# A Nanobody Against an Archaeal Cupin Domain: A Case Study in Charge and Fit

## The Site and the Starting Design

The target is a cupin type-2 domain-containing protein from an unclassified member of Candidatus Bathyarchaeota. The chosen site poses a problem of mixed charge. Basic residues (Arg18, Arg23, Arg54, Lys55, Arg56, Arg91, Arg115) lie among acidic ones (Glu27, Asp28, Asp112, Asp114, Glu117), with only small apolar footholds such as Met37 and Pro113. A binder must place each charge opposite its complement and still find something to pack against.

The structures below are models, and each change in binding is a computed estimate that no experiment has tested.

Target: MAKIFEVKDASSTTTVGRGTTYRLINEDVGAQRIGVMLIDLEPEMTATGIHYHRKRESAYIVLQGSATLMLNGTEHHLEANRVVFLSPGDRHGIIRTGKEGFRMIEVYSPLDPDRVEVQA

Starting nanobody: QVQLVESGGGLVQAGGSLRLSCAASGYISSFSGVGWYRQAPGKERELVAGIKTKTDRTYYADSVKGRFTISRDNAKNTVYLQMNSLKPEDTAVYYCAAYDWDFDYVQYWGQGTQVTVSS

In silico complex, binder last:
């Protein structure tokens, strides 16, 4: 059944030193195949975690601010209107954000978690 | 702020069983997901079983389906992994993790417990 709601009413998780993830679309709203999150990272955040997924495809759609994406060993600049498609096995992580922070939509499928952490 | 402490690892013969426990210092229900990762020698750390705290929906990696069962006891603030029909390939350090189920981001790691399966 279709649902209409506002981002502010969605379930969210805030991690100090990283940012806030809003869970917009998942099984809680009846989705079976797609997930959608709004990810709002703090200014000048740094991180070292790199991971990949065994089955999940993901897309990043950048809305605001800037970040550096490590993707398969190469750094890539992300800014508004940039889109990233991630296939299973693509090793990636956002390793830092710009001075105004970073906001994006992540779409993913399937819903099951399947993250593999890559050692540095 | 939150500590996760694993126990129950050890040496077991192939075909045997072990039960891992993860005791948490904070409320497990405050995380969207809690689960078990493992890291075998020379391999990357991978999620093997998870449980979504809101719904008790479970996830199992294909390699452990039908053999491993995750459960939790909110009164004891503990998550369990029952491991049956163990194979040498299950030999790894097993880590308890609290994570964002949908984003698949690990917020807290335990220190790990060794499981060794001899043939």
């Amino acid at each position: 059944m279709a649902k209409i709601f506002e981002v502010k009413d969605a379930s969210s998780t805030t991690t100090v030193g990283r940012g806030t993830t809003y869970r917009l679309i998942n099984e809680d709203v009846g989705a079976q195949r797609i997930g959608v999150m709004l990810i709002d990272l703090e200014p000048e955040m740094t991180a070292t975690g790199i991971h990949y997924h065994r089955k999940r495809e993901s897309a990043y759609i950048v809305l605001q601010g800037s970040a550096t994406l490590m993707l398969n060993g190469t750094e890539h600049h992300l800014e508004a209107n940039r889109v990233v498609f991630l296939s299973p096995g693509d090793r990636h992580g956002i390793i830092r954000t710009g001075k105004e922070g970073f906001r994006m939509i992540e779409v993913y499928s399937p819903l099951d978690p399947d993250r593999v952490e890559v050692q540095a | 702020q939150v500590q996760l402490v694993e126990s129950g690892g050890g040496l077991v013969q192939a075909g045997g069983s072990l039960r891992l426990s993860c005791a948490a210092s904070g409320y497990i229900s405050s995380f969207s997901g809690v689960g078990w990762y493992r890291q075998a020698p020379g391999k990357e750390r991978e999620l093997v079983a998870g449980i979504k705290t809101k719904t008790d929906r479970t996830y199992y990696a294909d390699s452990v389906k039908g053999r491993f069962t995750i459960s939790r006891d909110n009164a004891k603030n503990t998550v369990y992994l029952q491991m049956n029909s163990l194979k040498p390939e299950d030999t790894a350090v097993y880590y308890c993790a609290a994570y964002d189920w949908d984003f698949d981001y690990v917020q807290y790691w335990g220190q790990g417990t060794q499981v060794t399966v001899s043939s």

Residues are numbered sequentially along each chain, not by an antibody scheme.

In the starting model, the binder's framework residues Glu44, Glu46 and Asp62 formed salt bridges with target Arg91, Arg54 and Lys55. From CDR2, Lys52 and Arg57 reached the target's acidic residues, while Tyr59 lay against Asp112 and Pro113. CDR3 supplied Asp100 and Asp102 to Arg23, Trp101 to Pro113, and Phe103 to Thr21 and Met37.

## Pro113, Met37 and the Middle of CDR3

The first candidate carried Tyr59Met and Asp104Ser. Tyr59 packed against target Asp112 and Pro113. Asp104 touched Pro113 and Arg115, and its side chain hydrogen-bonded to the backbone of Asp114 and Arg115, although its charge sat near that of Asp114. Predicted affinity was essentially unchanged, and the working design stayed as it was. Met59 kept both of tyrosine's contacts, while Ser104 kept only the packing on Arg115 and its own backbone hydrogen bond there. Relief from the like charge of Asp114 may have offset the lost hydrogen bonds.

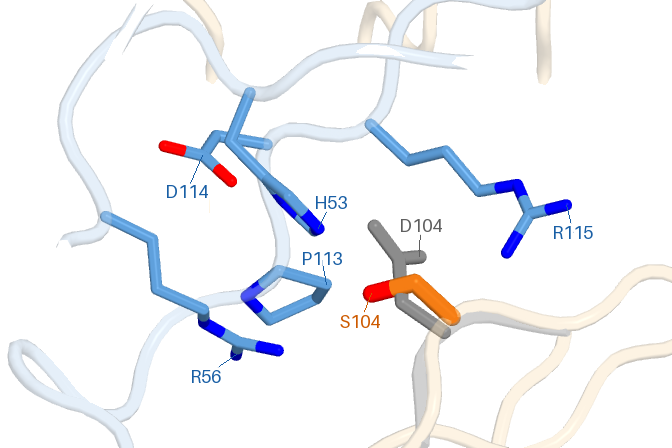
Asp104Ser, with the old side chain in gray, the new one in orange and target residues, including Pro113, Asp114 and Arg115, in blue. The close-ups each come from a single predicted structure, whose polar contacts are dashed; the text counts only contacts that most of the models share.

The next candidate combined Phe103Thr with Tyr105Phe. Phe103 covered target Thr21 and Met37, and Tyr105 lay against Arg18. The candidate was inferior by the score and was set aside. Thr103 still met Met37 but not Thr21, while Phe105 held its place on Arg18. The smaller apolar contact at 103 may have contributed, though the two mutations were not separated.

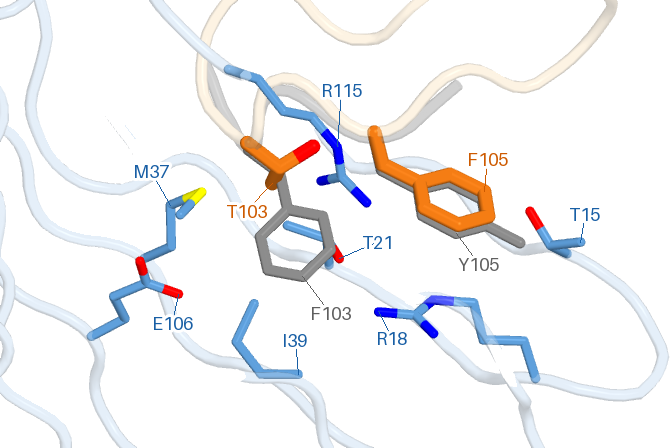
Phe103Thr and Tyr105Phe, shown with target Arg18, Thr21 and Met37.

Phe103Tyr and Tyr105Asp then altered the same two positions, starting again from Phe103 on Thr21 and Met37 and Tyr105 on Arg18. Predicted affinity decreased, so neither mutation was kept. Yet Tyr103 gained a hydrogen bond to Arg18 and spread over Arg18, Thr21, Met37 and Ile39, while Asp105 formed a salt bridge with Arg115. Nearby, Asp102 lost its packing on Asn26 and its backbone hydrogen bond to Tyr108. On balance, the contacts do not explain the decline.

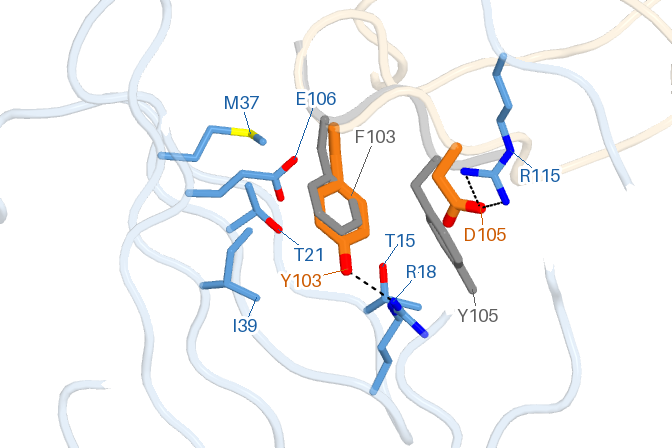
Phe103Tyr and Tyr105Asp, shown with target Arg18, Met37, Ile39 and Arg115.

A triple candidate joined Ser32Asn in CDR1 to Phe103Thr and Asp104Gly in CDR3. Ser32 only grazed target Arg23; Phe103 and Asp104 had the contacts already described. This candidate was superior by the score, and all three mutations entered the working design. Asn32 remained marginal. Thr103 now met both Thr21 and Met37 and added a backbone hydrogen bond to Arg115, and Gly104 retained its own backbone bond to that residue. Tyr59 extended its contact to Asp114. Removing the carboxylate of Asp104 from the neighborhood of Asp114 may have helped, but the gain belongs to the trio.

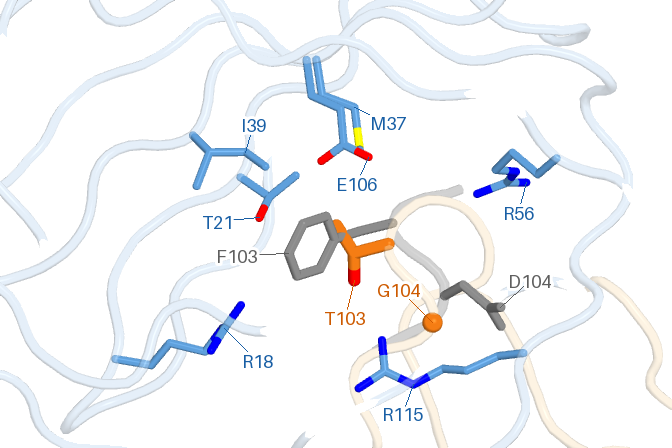
Asp104Gly and Phe103Thr, shown with target Thr21, Met37, Arg56 and Arg115.

## Acidic Neighbors and Arg23

Tyr59Asp and Thr103Met came next. Tyr59 was packed against target Asp112, Pro113 and Asp114; Thr103 touched Thr21 and Met37 and held Arg115 through its backbone. Predicted affinity decreased sharply, and the working design was retained. The model gave no dependable placement, so no new contacts can be described. One likely problem is the negative charge of Asp59, introduced beside two target aspartates.

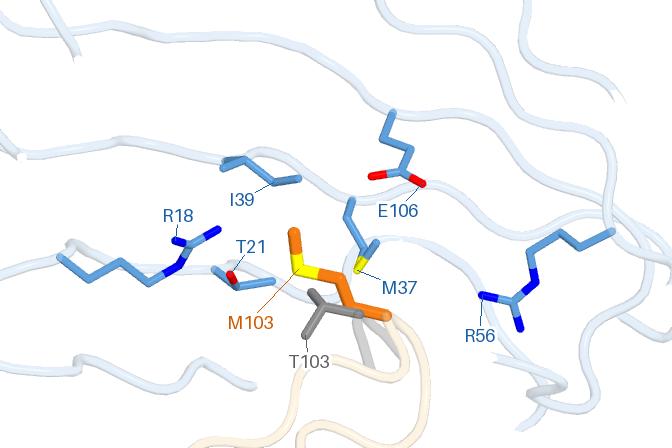
Thr103Met, shown with target Thr21, Met37 and Arg56.

Lys52Glu and Gly104Tyr were then paired. Lys52, in CDR2, formed salt bridges with target Glu27 and Asp28, whereas Gly104 contributed its backbone hydrogen bond to Arg115. The result was far inferior by the score, and both mutations were dropped. Glu52 turned to Arg23, and Tyr104 packed against Pro113 and Arg115 while keeping the backbone bond. Elsewhere, Arg57 lost its salt bridge with Asp112, and Trp101 lost Pro113. Reversing the charge opposite Glu27 and Asp28 is a plausible cause.

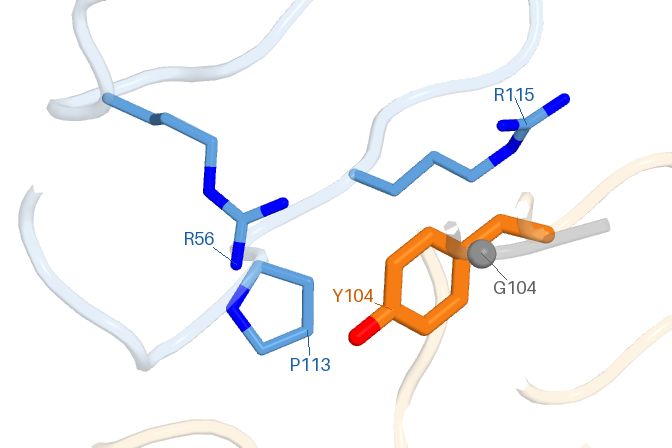
Gly104Tyr, shown with target Arg56, Pro113 and Arg115.

Asn32Val and Trp101Phe tested CDR1 and CDR3 together. Asn32 made only slight contact with target Arg23, and Trp101 packed against Pro113. By the score the candidate was level with the working design, which did not change. Phe101 still covered Pro113, while Val32 had no lasting contact. Phe31 gained packing on Arg23, but Tyr37 lost Glu117 and Gln107 lost a hydrogen bond to Thr15. The smaller aromatic ring probably still suits the proline.

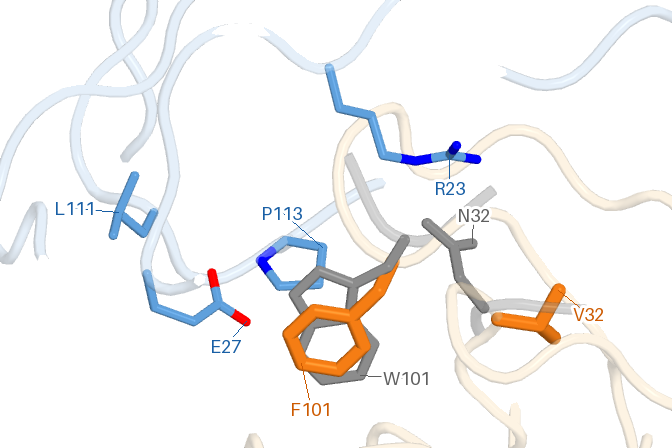
Trp101Phe and Asn32Val, shown with target Arg23, Glu27 and Pro113.

Another pair was Tyr59Phe and Asp102Met. Tyr59 lay along Asp112, Pro113 and Asp114. Asp102 formed a salt bridge with target Arg23, and its side chain hydrogen-bonded to Asn26 and Tyr108, despite the nearby like charge of Glu27; its backbone also bonded to Arg56. Predicted affinity fell by a large margin, leaving the working design in place. The binding pose could not be trusted. Met102 offers Arg23 neither a negative charge nor an aromatic face, which may have mattered, but the contribution of Phe59 is unresolved.

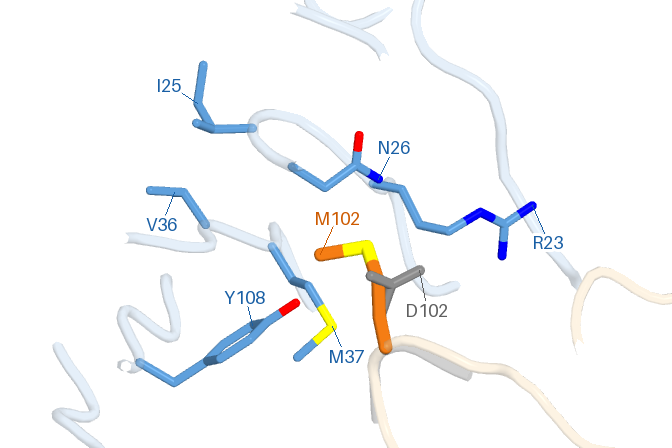
Asp102Met, shown with target Arg23, Asn26, Met37 and Tyr108.

## Arg23 and the Loop Supports

Thr53Ser and Asp100Ser followed. Thr53, in CDR2, had no lasting target contact, while Asp100 formed a salt bridge with target Arg23. Predicted affinity increased, and both serines were carried forward. Ser53 remained without a contact, Ser100 merely brushed Arg23, and Thr103 gave up its packing on Thr21. The listed contacts do not account for the gain. Since Asp102 still paired with Arg23, the second acid at 100 may have been dispensable.

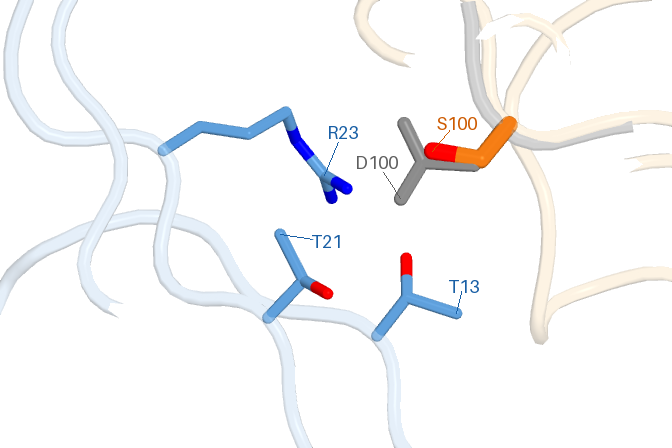
Asp100Ser, shown with target Thr13, Thr21 and Arg23.

Val34Met in CDR1 and Tyr99Phe in CDR3 changed two residues that did not touch the target. The pair was superior by the score and joined the working design. Neither new side chain reached the target either, so direct contact offers no explanation. An effect on packing within the nanobody is possible, but it remains a conjecture.

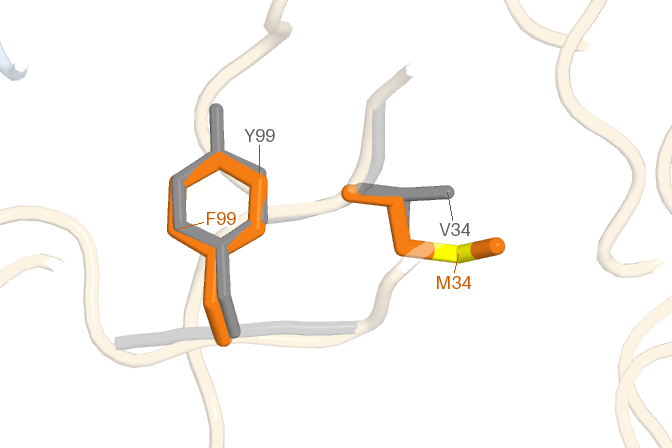
Tyr99Phe and Val34Met, with no target residue close enough to be drawn.

## The CDR2 Edge

Ser30Asn and Tyr59Lys were introduced together. Ser30 made a backbone hydrogen bond to target Thr13; Tyr59 packed against Asp112, Pro113 and Asp114. Predicted affinity dropped greatly, and neither mutation was retained. Lys59 gained a salt bridge with Asp112, but the whole pose shifted. The framework lost the salt bridges from Glu44 to Arg91 and from Glu46 to Arg54, along with backbone pairing between Arg45 and Glu117. One new ion pair probably could not repay those losses.

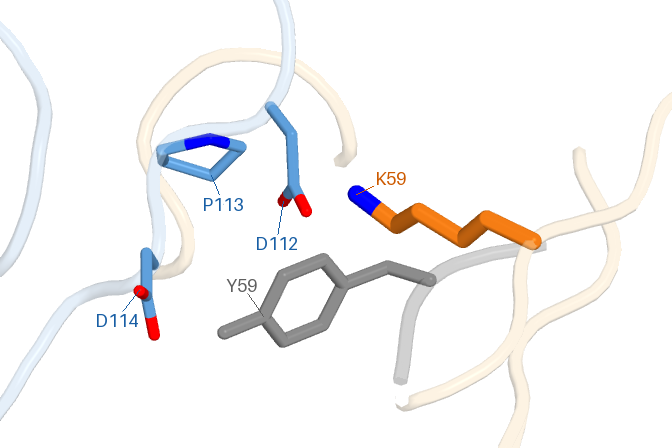
Tyr59Lys, shown with target Asp112, Pro113 and Asp114.

Arg57Met and Tyr59Pro altered two neighbors on this edge. Arg57 formed salt bridges with target Glu27 and Asp112, and Tyr59 kept its three packing contacts. The candidate was far inferior by the score, so the working design stood. Met57 could only pack against Glu27, and Pro59 held Asp112 and Pro113 but not Asp114. Loss of the positive charge between two acids is a likely contributor.

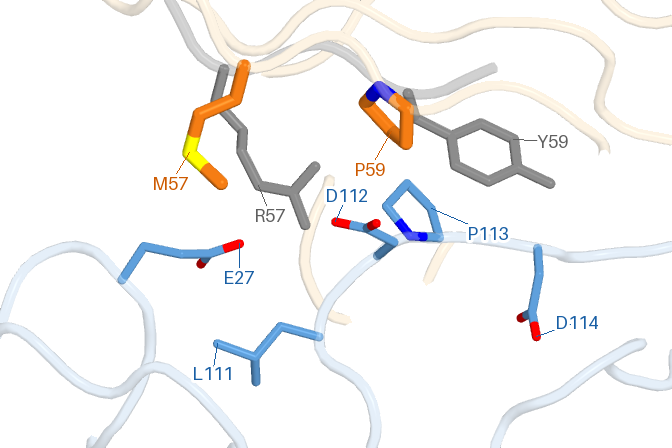
Tyr59Pro and Arg57Met, shown with target Glu27, Asp112, Pro113 and Asp114.

## All Three Loops

Ser30Arg, Asp102Arg and Tyr105His spanned CDR1 and CDR3. Ser30 held target Thr13 through its backbone, Tyr105 covered Arg18, and Asp102 paired with Arg23, hydrogen-bonded to Asn26 and Tyr108, and now also touched Met37. There was a large predicted loss of affinity, and the triple was discarded. Arg30 found no lasting partner, and His105 made only marginal contact with Arg115. Arg102 reached Asp28, whose salt bridge with Lys52 disappeared. Its positive charge beside Arg23 probably counted against it.

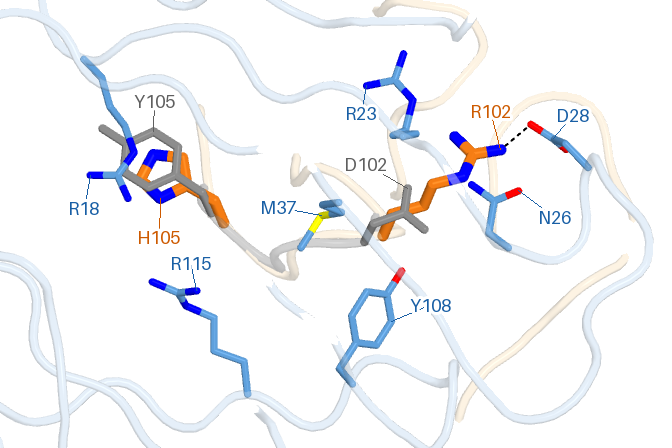
Asp102Arg and Tyr105His, shown with target Arg18, Arg23, Asp28 and Arg115.

Asn32Leu, Tyr59His and Asp102Leu formed another triple. Asn32 scarcely met target Arg23, while Tyr59 and Asp102 held the packing and polar contacts described above. Predicted affinity decreased greatly; the working design remained in force. The model did not settle on a credible arrangement, so the new contacts are unknown. Leu102 can neither pair with Arg23 nor offer it an aromatic ring, a possible weakness among three untested individually.

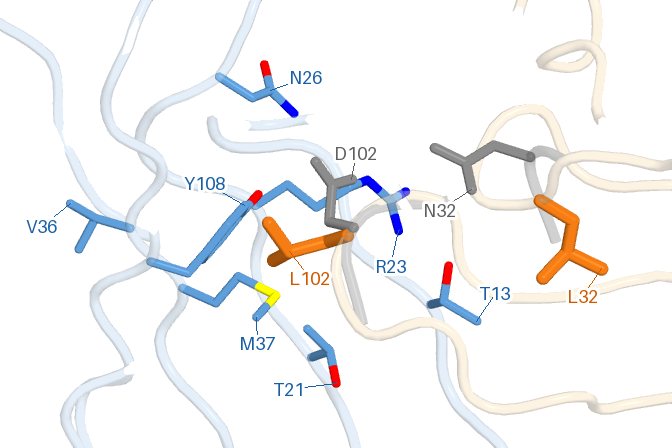
Asp102Leu and Asn32Leu, laid onto the earlier design's pose with target Arg23, Asn26, Met37 and Tyr108.

Arg57Tyr and Gly104Asp were tried next. Arg57 bridged target Glu27 and Asp112, and Gly104 contributed only its backbone bond to Arg115. The candidate proved far inferior by the score and was not adopted. Tyr57 kept a hydrogen bond to Asp112 but no ion pair. Asp104 gained a salt bridge with Arg56 and a hydrogen bond to His53, yet again sat near the like charge of Asp114. The missing positive charge at 57 may have outweighed these gains.

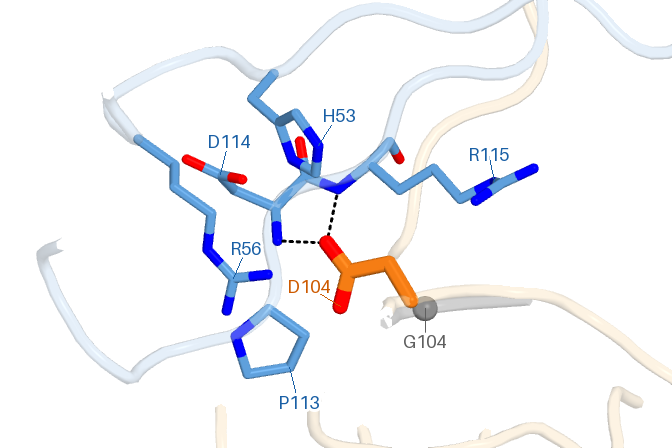
Gly104Asp, shown with target His53, Arg56, Asp114 and Arg115.

Tyr59Lys returned, this time with Tyr105Trp. Tyr59 packed along Asp112, Pro113 and Asp114, and Tyr105 against target Arg18. Predicted affinity again fell steeply, and the working design was kept. Trp105 covered both Arg18 and Arg115, and Lys59 paired with Asp112. The same three framework contacts vanished as in the earlier Lys59 candidate. That recurrence suggests that lysine at 59 disturbs the wider fit, although it was never tested alone.

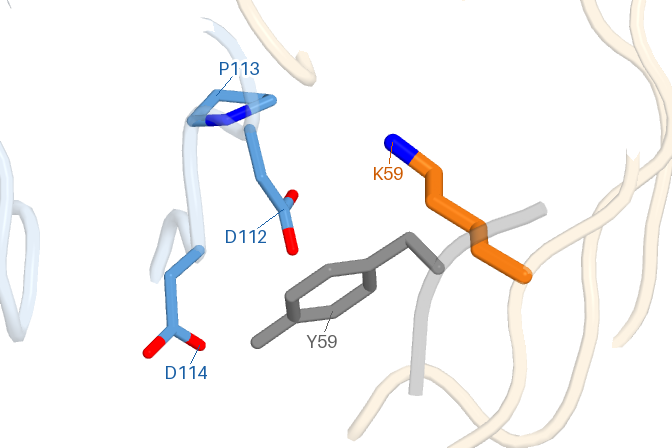
Tyr59Lys beside target Asp112, Pro113 and Asp114, from the candidate that also carried Tyr105Trp.

Asp102Phe and Gln107Leu made a further pair. Asp102 had its salt bridge with target Arg23 and its hydrogen bonds to Asn26 and Tyr108; Gln107 skimmed Thr13, Thr14 and Thr15. The score showed no meaningful difference, and the working design was left alone. Phe102 packed against Arg23 and Asn26 and kept the backbone bond to Arg56, while Leu107 had no steady contact. Tyr105 moved from Arg18 to Arg115, and Thr103 lost its backbone bond. An aromatic face on Arg23 may partly replace the lost charge pairing.

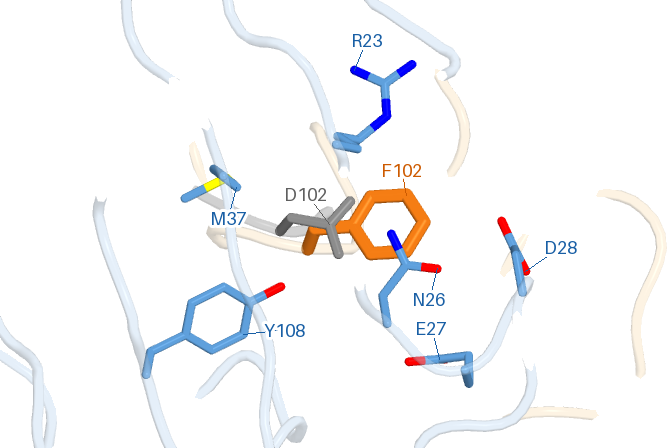
Asp102Phe, shown with target Arg23, Asn26, Glu27 and Tyr108.

## The Final Design

The best design overall was the one completed by Val34Met and Tyr99Phe. It also carried Ser32Asn, Thr53Ser, Asp100Ser, Phe103Thr and Asp104Gly, and its predicted affinity was far superior to that of the starting nanobody.

Final nanobody: QVQLVESGGGLVQAGGSLRLSCAASGYISSFNGMGWYRQAPGKERELVAGIKSKTDRTYYADSVKGRFTISRDNAKNTVYLQMNSLKPEDTAVYYCAAFSWDTGYVQYWGQGTQVTVSS

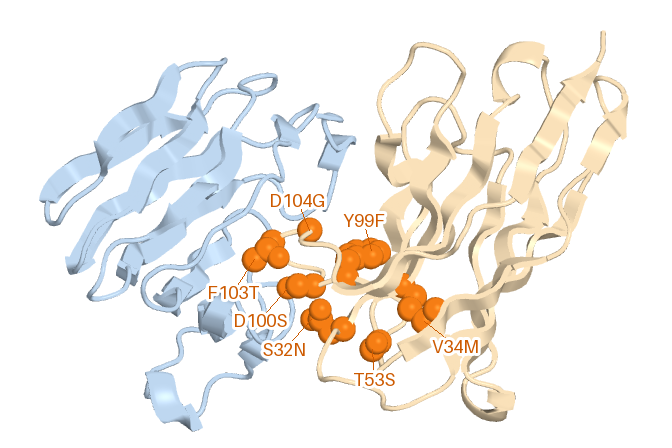
The whole final complex, with the target in pale blue, the nanobody in pale orange and the side chains changed from the start as orange spheres.

## What This Target Wants from a Binder

The predictions favor a binder that matches the target's charges while keeping its aromatic packing. At 52 and 57, they favor the basic residues Lys and Arg facing Glu27, Asp28 and Asp112; every replacement tried there belonged to a much weaker combination. Tyr59 is the preferred partner for Asp112, Pro113 and Asp114. Methionine appeared there in a neutral early pair, but Asp, Phe, Lys, Pro and His all came in sharply declining combinations.

In CDR3, an aromatic residue at 101 suits Pro113, and Asp102 suits Arg23, with Phe a possible alternative. Met, Leu and Arg at 102 are best avoided. Thr103 and Gly104 belong to the best design, though threonine also appeared in a weaker pair, so its value seems to depend on its partners. An acid at 104 risks crowding Asp114. Tyr105 remains the safest choice, since each substitute accompanied a decline. The framework contacts of Glu44, Arg45 and Glu46 deserve protection, as both Lys59 candidates lost them.

Because most mutations were tested in company, these preferences are predictions about combinations more than verdicts on single residues.